Student: The target is a putative transcriptional regulator with C-terminal CBS domains from Beggiatoa, possibly just one domain of it: MHIYRLKLISMMSIQIDIGRRIRQIRKEKGLTQTDLANALGFDRSFLSKIEAGTSDVTSSTLYEIAKYLDISVASLYGEEPSPPLERETKRLSELLETLSPEEIAIIKKVMYAFADSNKFRHKTVS

The starting antibody Fv, numbered sequentially along each chain, is: VH: QVQLQQSGPELVRPGVSVKISCKGSGYTFTSNSMHWVKQSHAESLEWIGVIFLDGSYTNYNQKFKDKATMTVDISSSTAYLELARLTSEDSAIYYCARQAKLVPGFLYWGQGTLVTVSS VL: DIVMTQTPKFLLVSAGDKVTITCKASQSISKYLTWYQQKPGQSPKLLIYYASTRLAGVPDRFTGSGYGTDFTFTISTVQAEDLAVYFCQQNYDSPLTFGGGTKVEIK

This is the structural model for those sequences.
């Protein structure tokens, strides 16, 4: 019972965050709701409900919106990683592309060891 | 080659319901919307509503909310308009129409379905 | 609801005449006005969108203009094949609404 309520509340929060993000990016690009709706073949009322978070949005619809706004679909999912983490993740990806299979295997073992230490961090005294 | 093919004319008695079909071809059906428009006579066009063809959204003109029900069958690329408890005021030509991406307004129209309610 | 007031309701003209049709919106609709032509026995056909943008393949004699509440549709030199009813439609907000139509007849 309570698990289903928490899941529903979490889904509603995601829809609200996606809607706010669409509105923010649309305004940054100087588009009205009517401009974006007409460009995508939507009526304005649908876009208004998406931006308000009162309508569930299919992945197909999110893709079309992101494509027109020239952004990634990930950008629409609300909170982004902090700029330092996002930048470091990109650097790591670029670095991994330059490594041999043997070197990658070593790095994976180190990363898995840090993931296991997650239990360790929860046990540490502040 | 976008085509919207509607079902044939209906002659019905008052109080009966009728269901009109609109089968689309020549485009990706699931990412598009379908609109319905009533033409009571040469000078009277009224928007009934819009339905997304993936089934995710509908919006009705409040005037028609108790009269009209829009549905879609994704597997057959067919949209439906059902009109309930018909009266002579419901006698009209009913069109399906498609709002296209990047070209606002109704670029594609079905041929129209004549509904005649005889007393 | 946004009321679209279209005038005139009827025009009887000669081939080569200029036709002017006006649509007035009850509130600003910015540029979001569409013009349709409906020939006898046919479905409406989109001619102009965003108030002034002609759809590809629409002859140059058809033009549209306006912004906000006042919109104009013009046929510069009307031809016999232009016999039709013309409608404006706002695509600014739901419910989408149409003008009352203008019947153009050629004598």
């Amino acid at each position: 019972m309570h698990i289903y309520r928490l899941k529903l509340i979490s889904m509603m929060s995601i829809q609200i965050d996606i809607g706010r993000r669409i509105r923010q990016i649309r305004k940054e690009k100087g588009l009205t709701q009517t401009d974006l709706a007409n460009a995508l073949g939507f009526d304005r009322s649908f876009l208004s409900k998406i931006e308000a978070g009162t309508s569930d949005v299919t992945s197909s619809t999110l893709y079309e919106i992101a494509k027109y706004l020239d952004i990634s679909v990930a950008s629409l999912y609300g909170e982004e990683p902090s700029p330092p983490l996002e930048r470091e993740t990109k650097r790591l990806s670029e670095l991994l592309e330059t490594l041999s299979p043997e070197e990658i295997a070593i790095i994976k073992k180190v990363m898995y060891a840090f993931a296991d230490s997650n239990k360790f961090r929860h046990k540490t005294v502040s | 080659q976008v085509q919207l093919q509607q079902s044939g004319p209906e002659l019905v008695r008052p109080g009966v319901s009728v269901k009109i079909s609109c089968k689309g071809s020549g485009y990706t059906f699931t990412s598009n919307s379908m609109h319905w428009v009533k033409q009571s006579h040469a000078e009277s066009l009224e928007w009934i509503g819009v339905i997304f063809l993936d089934g995710s959204y509908t919006n009705y003109n409040q005037k028609f909310k108790d009269k009209a029900t829009m549905t879609v069958d994704i597997s057959s690329s067919t949209a439906y308009l059902e009109l309930a408890r018909l009266t002579s005021e419901d006698s009209a030509i009913y069109y399906c129409a498609r709002q296209a991406k990047l070209v606002p307004g109704f670029l594609y129209w079905g041929q129209g379905t004549l509904v005649t309610v005889s007393s | 609801d946004i009321v679209m007031t279209q005038t005139p309701k009827f025009l009887l003209v000669s081939a080569g005449d200029k036709v002017t049709i006006t649509c007035k919106a009850s509130q600003s609709i910015s540029k979001y006005l569409t013009w349709y032509q409906q020939k006898p026995g046919q479905s409406p056909k989109l001619l102009i969108y965003y108030a002034s943008t002609r759809l590809a393949g629409v002859p140059d004699r058809f033009t549209g203009s306006g912004y906000g509440t006042d919109f104009t549709f013009t046929i510069s030199t009307v031809q016999a094949e232009d016999l039709a009813v013309y409608f404006c439609q706002q695509n600014y907000d739901s419910p989408l609404t149409f003008g009352g139509g203008t019947k153009v007849e050629i004598k």

Tutor: All the structures here are predicted, and every verdict on binding is computed from them rather than measured.

Student: Is a design with arginine in place of VL Tyr32 and valine in place of VL Tyr92 predicted to outperform the start?

Tutor: No, it is predicted to underperform. Neither it nor the start settles into a reliable pose, so no contacts can explain what changing CDR-L1 and CDR-L3 does.

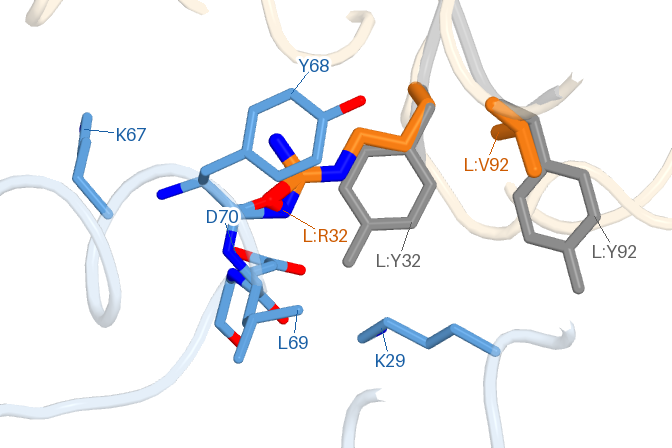
Arginine in place of VL Tyr32 and valine in place of VL Tyr92, overlaid near target Lys67, Tyr68 and Asp70, with old side chains gray, new ones orange and target residues blue. Dashes in these pictures mark polar contacts in a single prediction; the description keeps to bonds found in a majority of the models.

Student: Would you expect arginine in place of VH Lys101, with lysine in place of VL Asp93, to destabilise the complex?

Tutor: Yes, it is likely destabilised. These mutations in CDR-H3 and CDR-L3 add net positive charge, but the pose remains uncertain and the cause unclear. We keep the start.

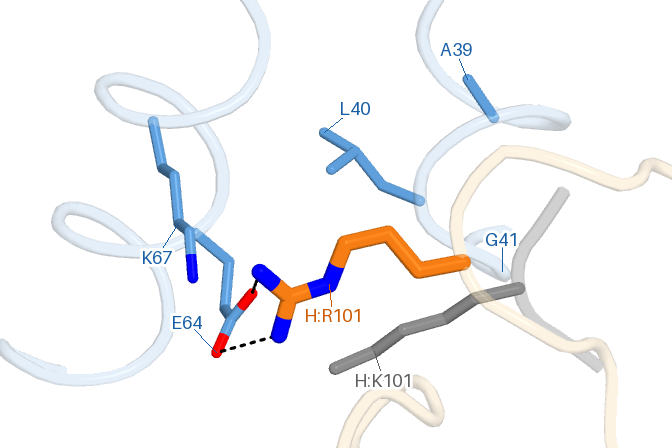
Arginine in place of VH Lys101, with target Leu40, Glu64 and Lys67.

Student: Should serine in place of VH Phe29 and phenylalanine in place of VH Ser33 go into affinity maturation?

Tutor: Yes, they seem to boost predicted binding greatly, making this the best design so far. A defined pose appears, with VH Phe33 of CDR-H1 lying against target Phe42, Asp43 and Phe46. A broad ring plausibly suits that aromatic patch better than a small hydroxyl. VH Ser29 makes no consistent contact, though it could matter through loop shape.

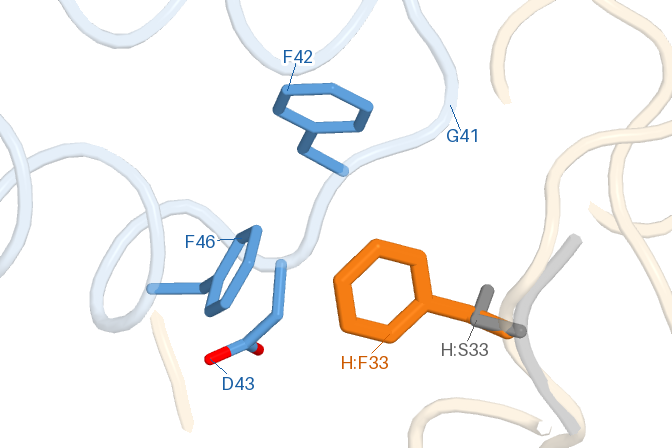
Phenylalanine in place of VH Ser33, with target Phe42, Asp43 and Phe46.

Student: Does valine in place of VH Ser31 outperform that design in the predictions?

Tutor: No, they perform alike, so serine stays. In CDR-H1, it touches target Gly41 and hydrogen-bonds to its backbone. Valine cannot make that bond and rests against target Phe42 and Ser60 instead, while VH Gln99 gains a hydrogen bond to target Asn38. It looks like an even trade.

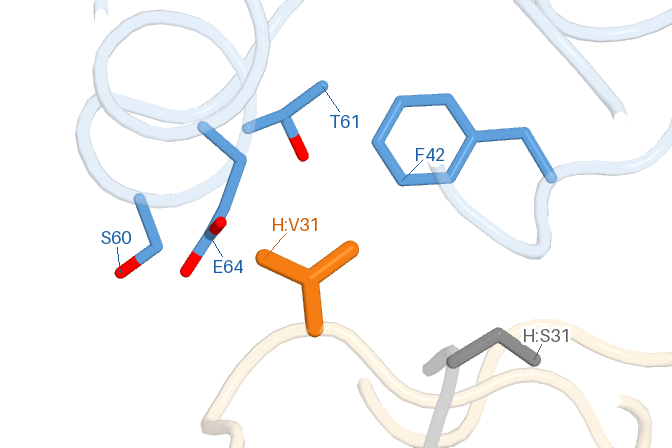
Valine in place of VH Ser31, overlaid near target Phe42 and Ser60.

Student: Would you expect tyrosine in place of VH Asn32 and valine in place of VH Tyr57 to destabilise the complex?

Tutor: Yes, likely severely, and the pose becomes unreliable. VH Asn32 had hydrogen-bonded to target Glu64. VH Tyr57, in CDR-H2, had packed against target Asp43 and Phe46, hydrogen-bonding to the former and to the latter's backbone. Valine lacks both ring and hydroxyl, but either mutation could be responsible.

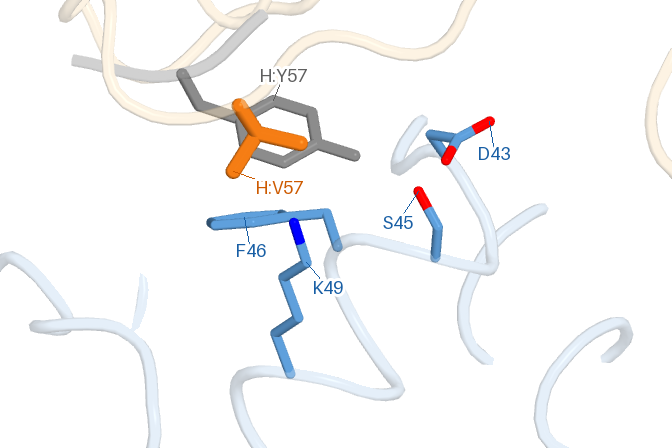
Valine in place of VH Tyr57, with target Asp43, Phe46 and Lys49.

Student: Should glycine in place of VH Leu102 go into affinity maturation?

Tutor: Yes, it seems to boost predicted binding and gives the best design so far. This CDR-H3 position loses its packing against target Ala39 and Tyr68 but keeps its backbone hydrogen bond to Ala39. Lost contacts don't explain a gain; perhaps glycine relieves crowding or lets the loop bend more comfortably.

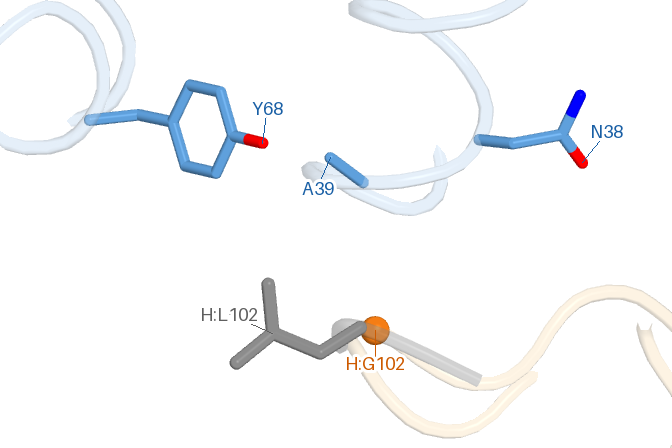
Glycine in place of VH Leu102, with target Asn38, Ala39 and Tyr68.

Student: Is glycine in place of VH Asn59, with threonine in place of VL Asp93, predicted to outperform the best design so far?

Tutor: No, it is predicted to underperform. VH position 59 loses its hydrogen bond to target Asp43, and VL position 93 trades a salt bridge with target Arg44 for a hydrogen bond. Both changes may cost something at these charged residues, despite a new salt bridge from VL Lys31 to target Asp35.

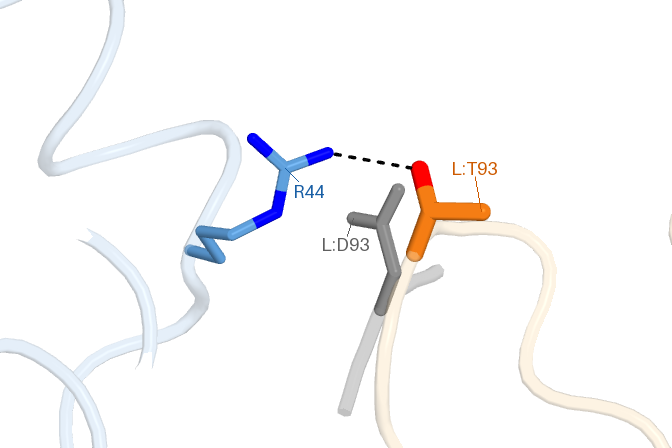
Threonine in place of VL Asp93, with target Arg44.

Student: Would you expect threonine in place of VH Ser31 and glutamate in place of VH Gly102 to destabilise the complex?

Tutor: Yes, it is likely destabilised, so neither stays. Threonine still touches target Gly41 but loses serine's hydrogen bond. Glutamate keeps the backbone bond to target Ala39 and adds no contact, while VH Gln99 loses its bond to the backbone of target Asn38. Renewed bulk in CDR-H3 may hurt, though this pair cannot establish that.

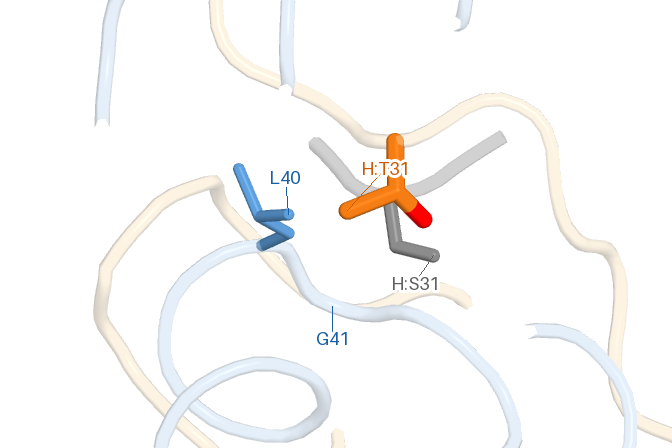
Threonine in place of VH Ser31, with target Leu40 and Gly41.

Student: Should glutamate in place of VH Lys101 and asparagine in place of VL Tyr92 go into affinity maturation?

Tutor: No, they seem to undermine predicted binding badly. Lysine formed a salt bridge with target Glu64, whereas glutamate puts a like charge beside it, which probably repels. The VL mutation may contribute too: tyrosine packed against target Thr34 and bonded to it through the backbone, while asparagine only grazes target Thr34 and Arg44.

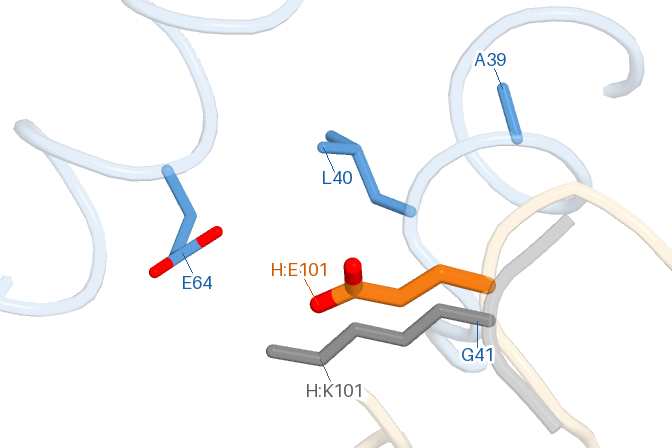
Glutamate in place of VH Lys101, with target Leu40 and Glu64.

Student: Is serine in place of VH Tyr57 predicted to outperform the best design so far?

Tutor: No, it falls far behind in the predictions, with no dependable pose. This single mutation isolates the tyrosine, which lay against target Asp43, Phe46 and Lys49 and hydrogen-bonded there. Serine retains a hydroxyl, so the ring's surface and reach appear essential.

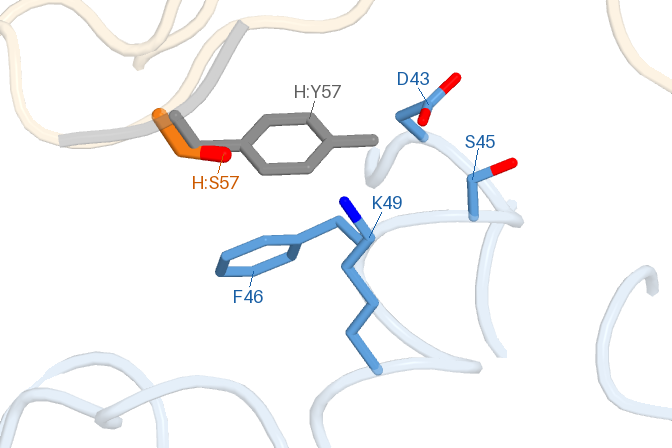
Serine in place of VH Tyr57, laid onto the earlier pose beside target Asp43, Phe46 and Lys49.

Student: Would you expect aspartate in place of VH Phe33 and asparagine in place of VL Tyr92 to destabilise the complex?

Tutor: Yes, likely by a wide margin, and no clear pose survives. Aspartate removes the ring covering target Phe42 and Phe46 and would bring negative charge near target Asp43. The VL mutation also removes the tyrosine that met target Thr34, so the blame cannot be divided.

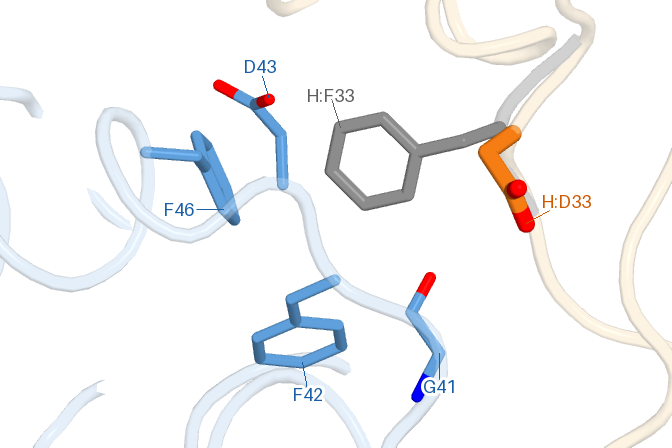
Aspartate in place of VH Phe33, laid onto the earlier pose beside target Phe42, Asp43 and Phe46.

Student: Should leucine in place of VH Phe52 and threonine in place of VL Tyr92 go into affinity maturation?

Tutor: Yes, they seem to boost predicted binding, and this becomes the best design so far. Leucine in CDR-H2 still packs against target Phe46, suggesting that a nonpolar side chain suffices there. Threonine gives up tyrosine's contacts with target Thr34, and its backbone bonds to target Arg44. VL Lys31 and Tyr32 gain bonds to target Asp35 and Thr32, respectively, but these also appeared in poorer designs, so the gain has no clear single source.

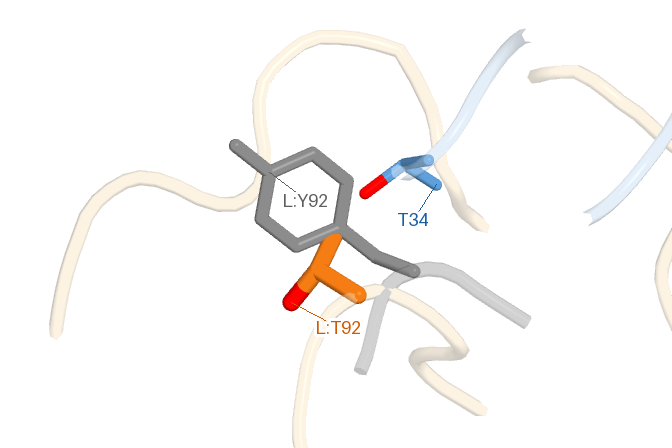
Threonine in place of VL Tyr92, with target Thr34.

Student: Is glutamate in place of VH Tyr57, with glycine in place of VH Asn59, predicted to outperform that design?

Tutor: No, it is predicted to do far worse, and the pose is again uncertain. Both original residues hydrogen-bonded to target Asp43. Glutamate would confront that acid with another and remove the ring from target Phe46, consistent with the other replacements of this tyrosine.

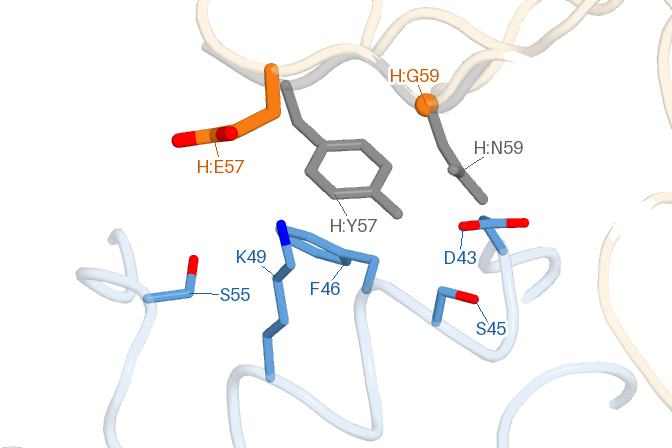
Glutamate in place of VH Tyr57 and glycine in place of VH Asn59, laid onto the earlier pose beside target Asp43, Phe46 and Lys49.

Student: Would you expect tyrosine in place of VH Lys101 to destabilise the complex?

Tutor: Yes, it is likely destabilised, so lysine stays. Tyrosine preserves the packing against target Leu40 but offers target Glu64 a neutral hydrogen bond instead of a salt bridge. The bridge from VL Lys31 to target Asp35 also disappears. Lysine's positive tip appears to suit this spot better.

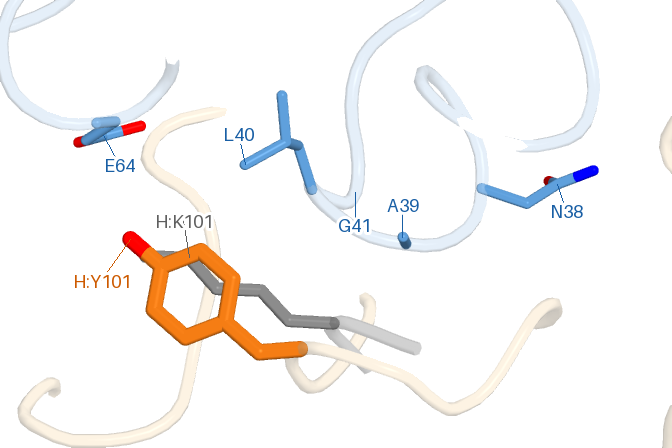
Tyrosine in place of VH Lys101, with target Leu40 and Glu64.

Student: Should leucine in place of VH Phe33 and tryptophan in place of VH Asp54 go into affinity maturation?

Tutor: No, they seem to undermine predicted binding sharply. Leucine reaches target Phe42 but no longer Asp43 or Phe46, and VH Val50 and Asn59 also lose touch with that aspartate. Tryptophan in CDR-H2 only brushes target Thr58, as its predecessor did. The missing ring is the likelier cause, although it is not isolated.

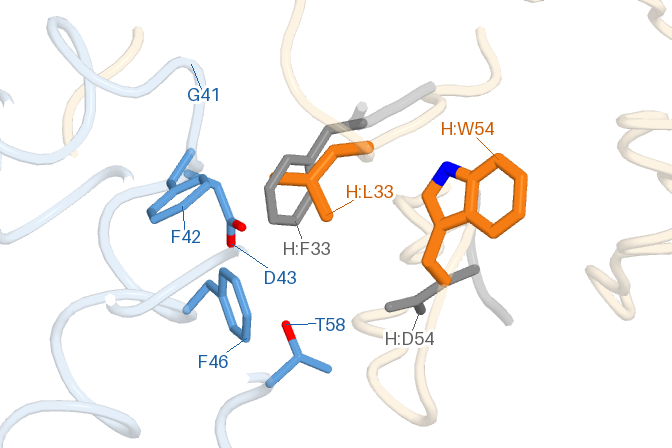
Leucine in place of VH Phe33 and tryptophan in place of VH Asp54, with target Phe42, Asp43, Phe46 and Thr58.

Student: Is valine in place of VH Ser31, with asparagine in place of VH Pro104, predicted to outperform the best design so far?

Tutor: Yes, it is predicted to outperform, and both mutations stay. Valine again exchanges target Gly41 for Phe42 and Ser60. In CDR-H3, asparagine keeps proline's packing against target Asn38 and adds a hydrogen bond, as paired amides can. VH Thr30 gains a bond to target Glu64, while VH Asn59 and Gly102 lose theirs to target Asp43 and Ala39. Valine alone made little difference in an earlier design, which points toward asparagine or the combination.

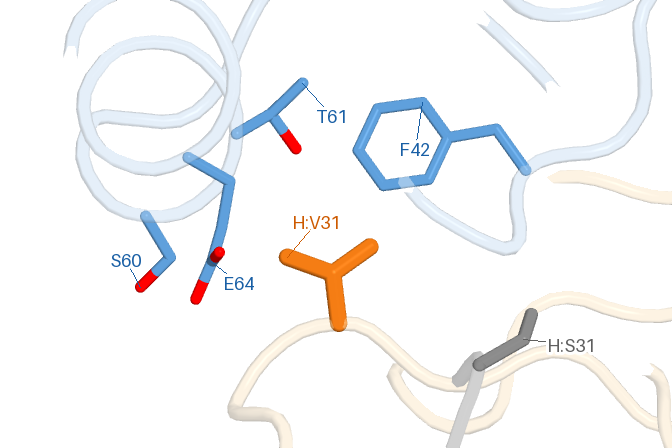
Valine in place of VH Ser31, overlaid near target Phe42, Ser60 and Glu64.

Student: Which design is best overall?

Tutor: That last one, with a confidently modelled interface and predicted binding far better than the start's. It carries VH Ser29, Val31, Phe33, Leu52, Gly102 and Asn104, plus VL Thr92: VH: QVQLQQSGPELVRPGVSVKISCKGSGYTSTVNFMHWVKQSHAESLEWIGVILLDGSYTNYNQKFKDKATMTVDISSSTAYLELARLTSEDSAIYYCARQAKGVNGFLYWGQGTLVTVSS VL: DIVMTQTPKFLLVSAGDKVTITCKASQSISKYLTWYQQKPGQSPKLLIYYASTRLAGVPDRFTGSGYGTDFTFTISTVQAEDLAVYFCQQNTDSPLTFGGGTKVEIK

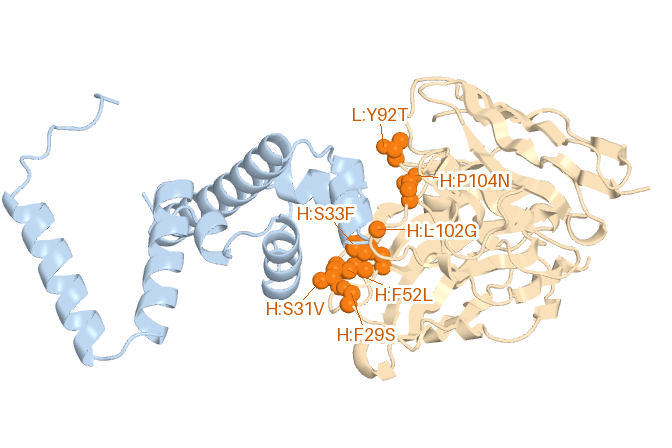
The final complex, with the target pale blue, the binder pale orange and the mutated side chains as orange spheres.

Student: What does this target want from a binder?

Tutor: The predictions favor rings over target Phe42, Asp43 and Phe46: phenylalanine at VH position 33 and, most clearly, tyrosine at VH position 57, with nonpolar VH Leu52 alongside. They favor lysine at VH position 101, lying along target Leu40 and pairing with Glu64. Around target Asn38, they favor glycine at VH position 102 and hydrogen-bonding partners such as VH Gln99 and Asn104. VL Lys31, Tyr32 and Thr92 complete the interface with polar contacts around target Thr34, Asp35 and Arg44.

They disfavor shrinking the rings at VH positions 33 and 57, adding bulk at VH position 102, and placing acidic side chains near target Asp43 or Glu64, though much of that evidence comes from paired mutations.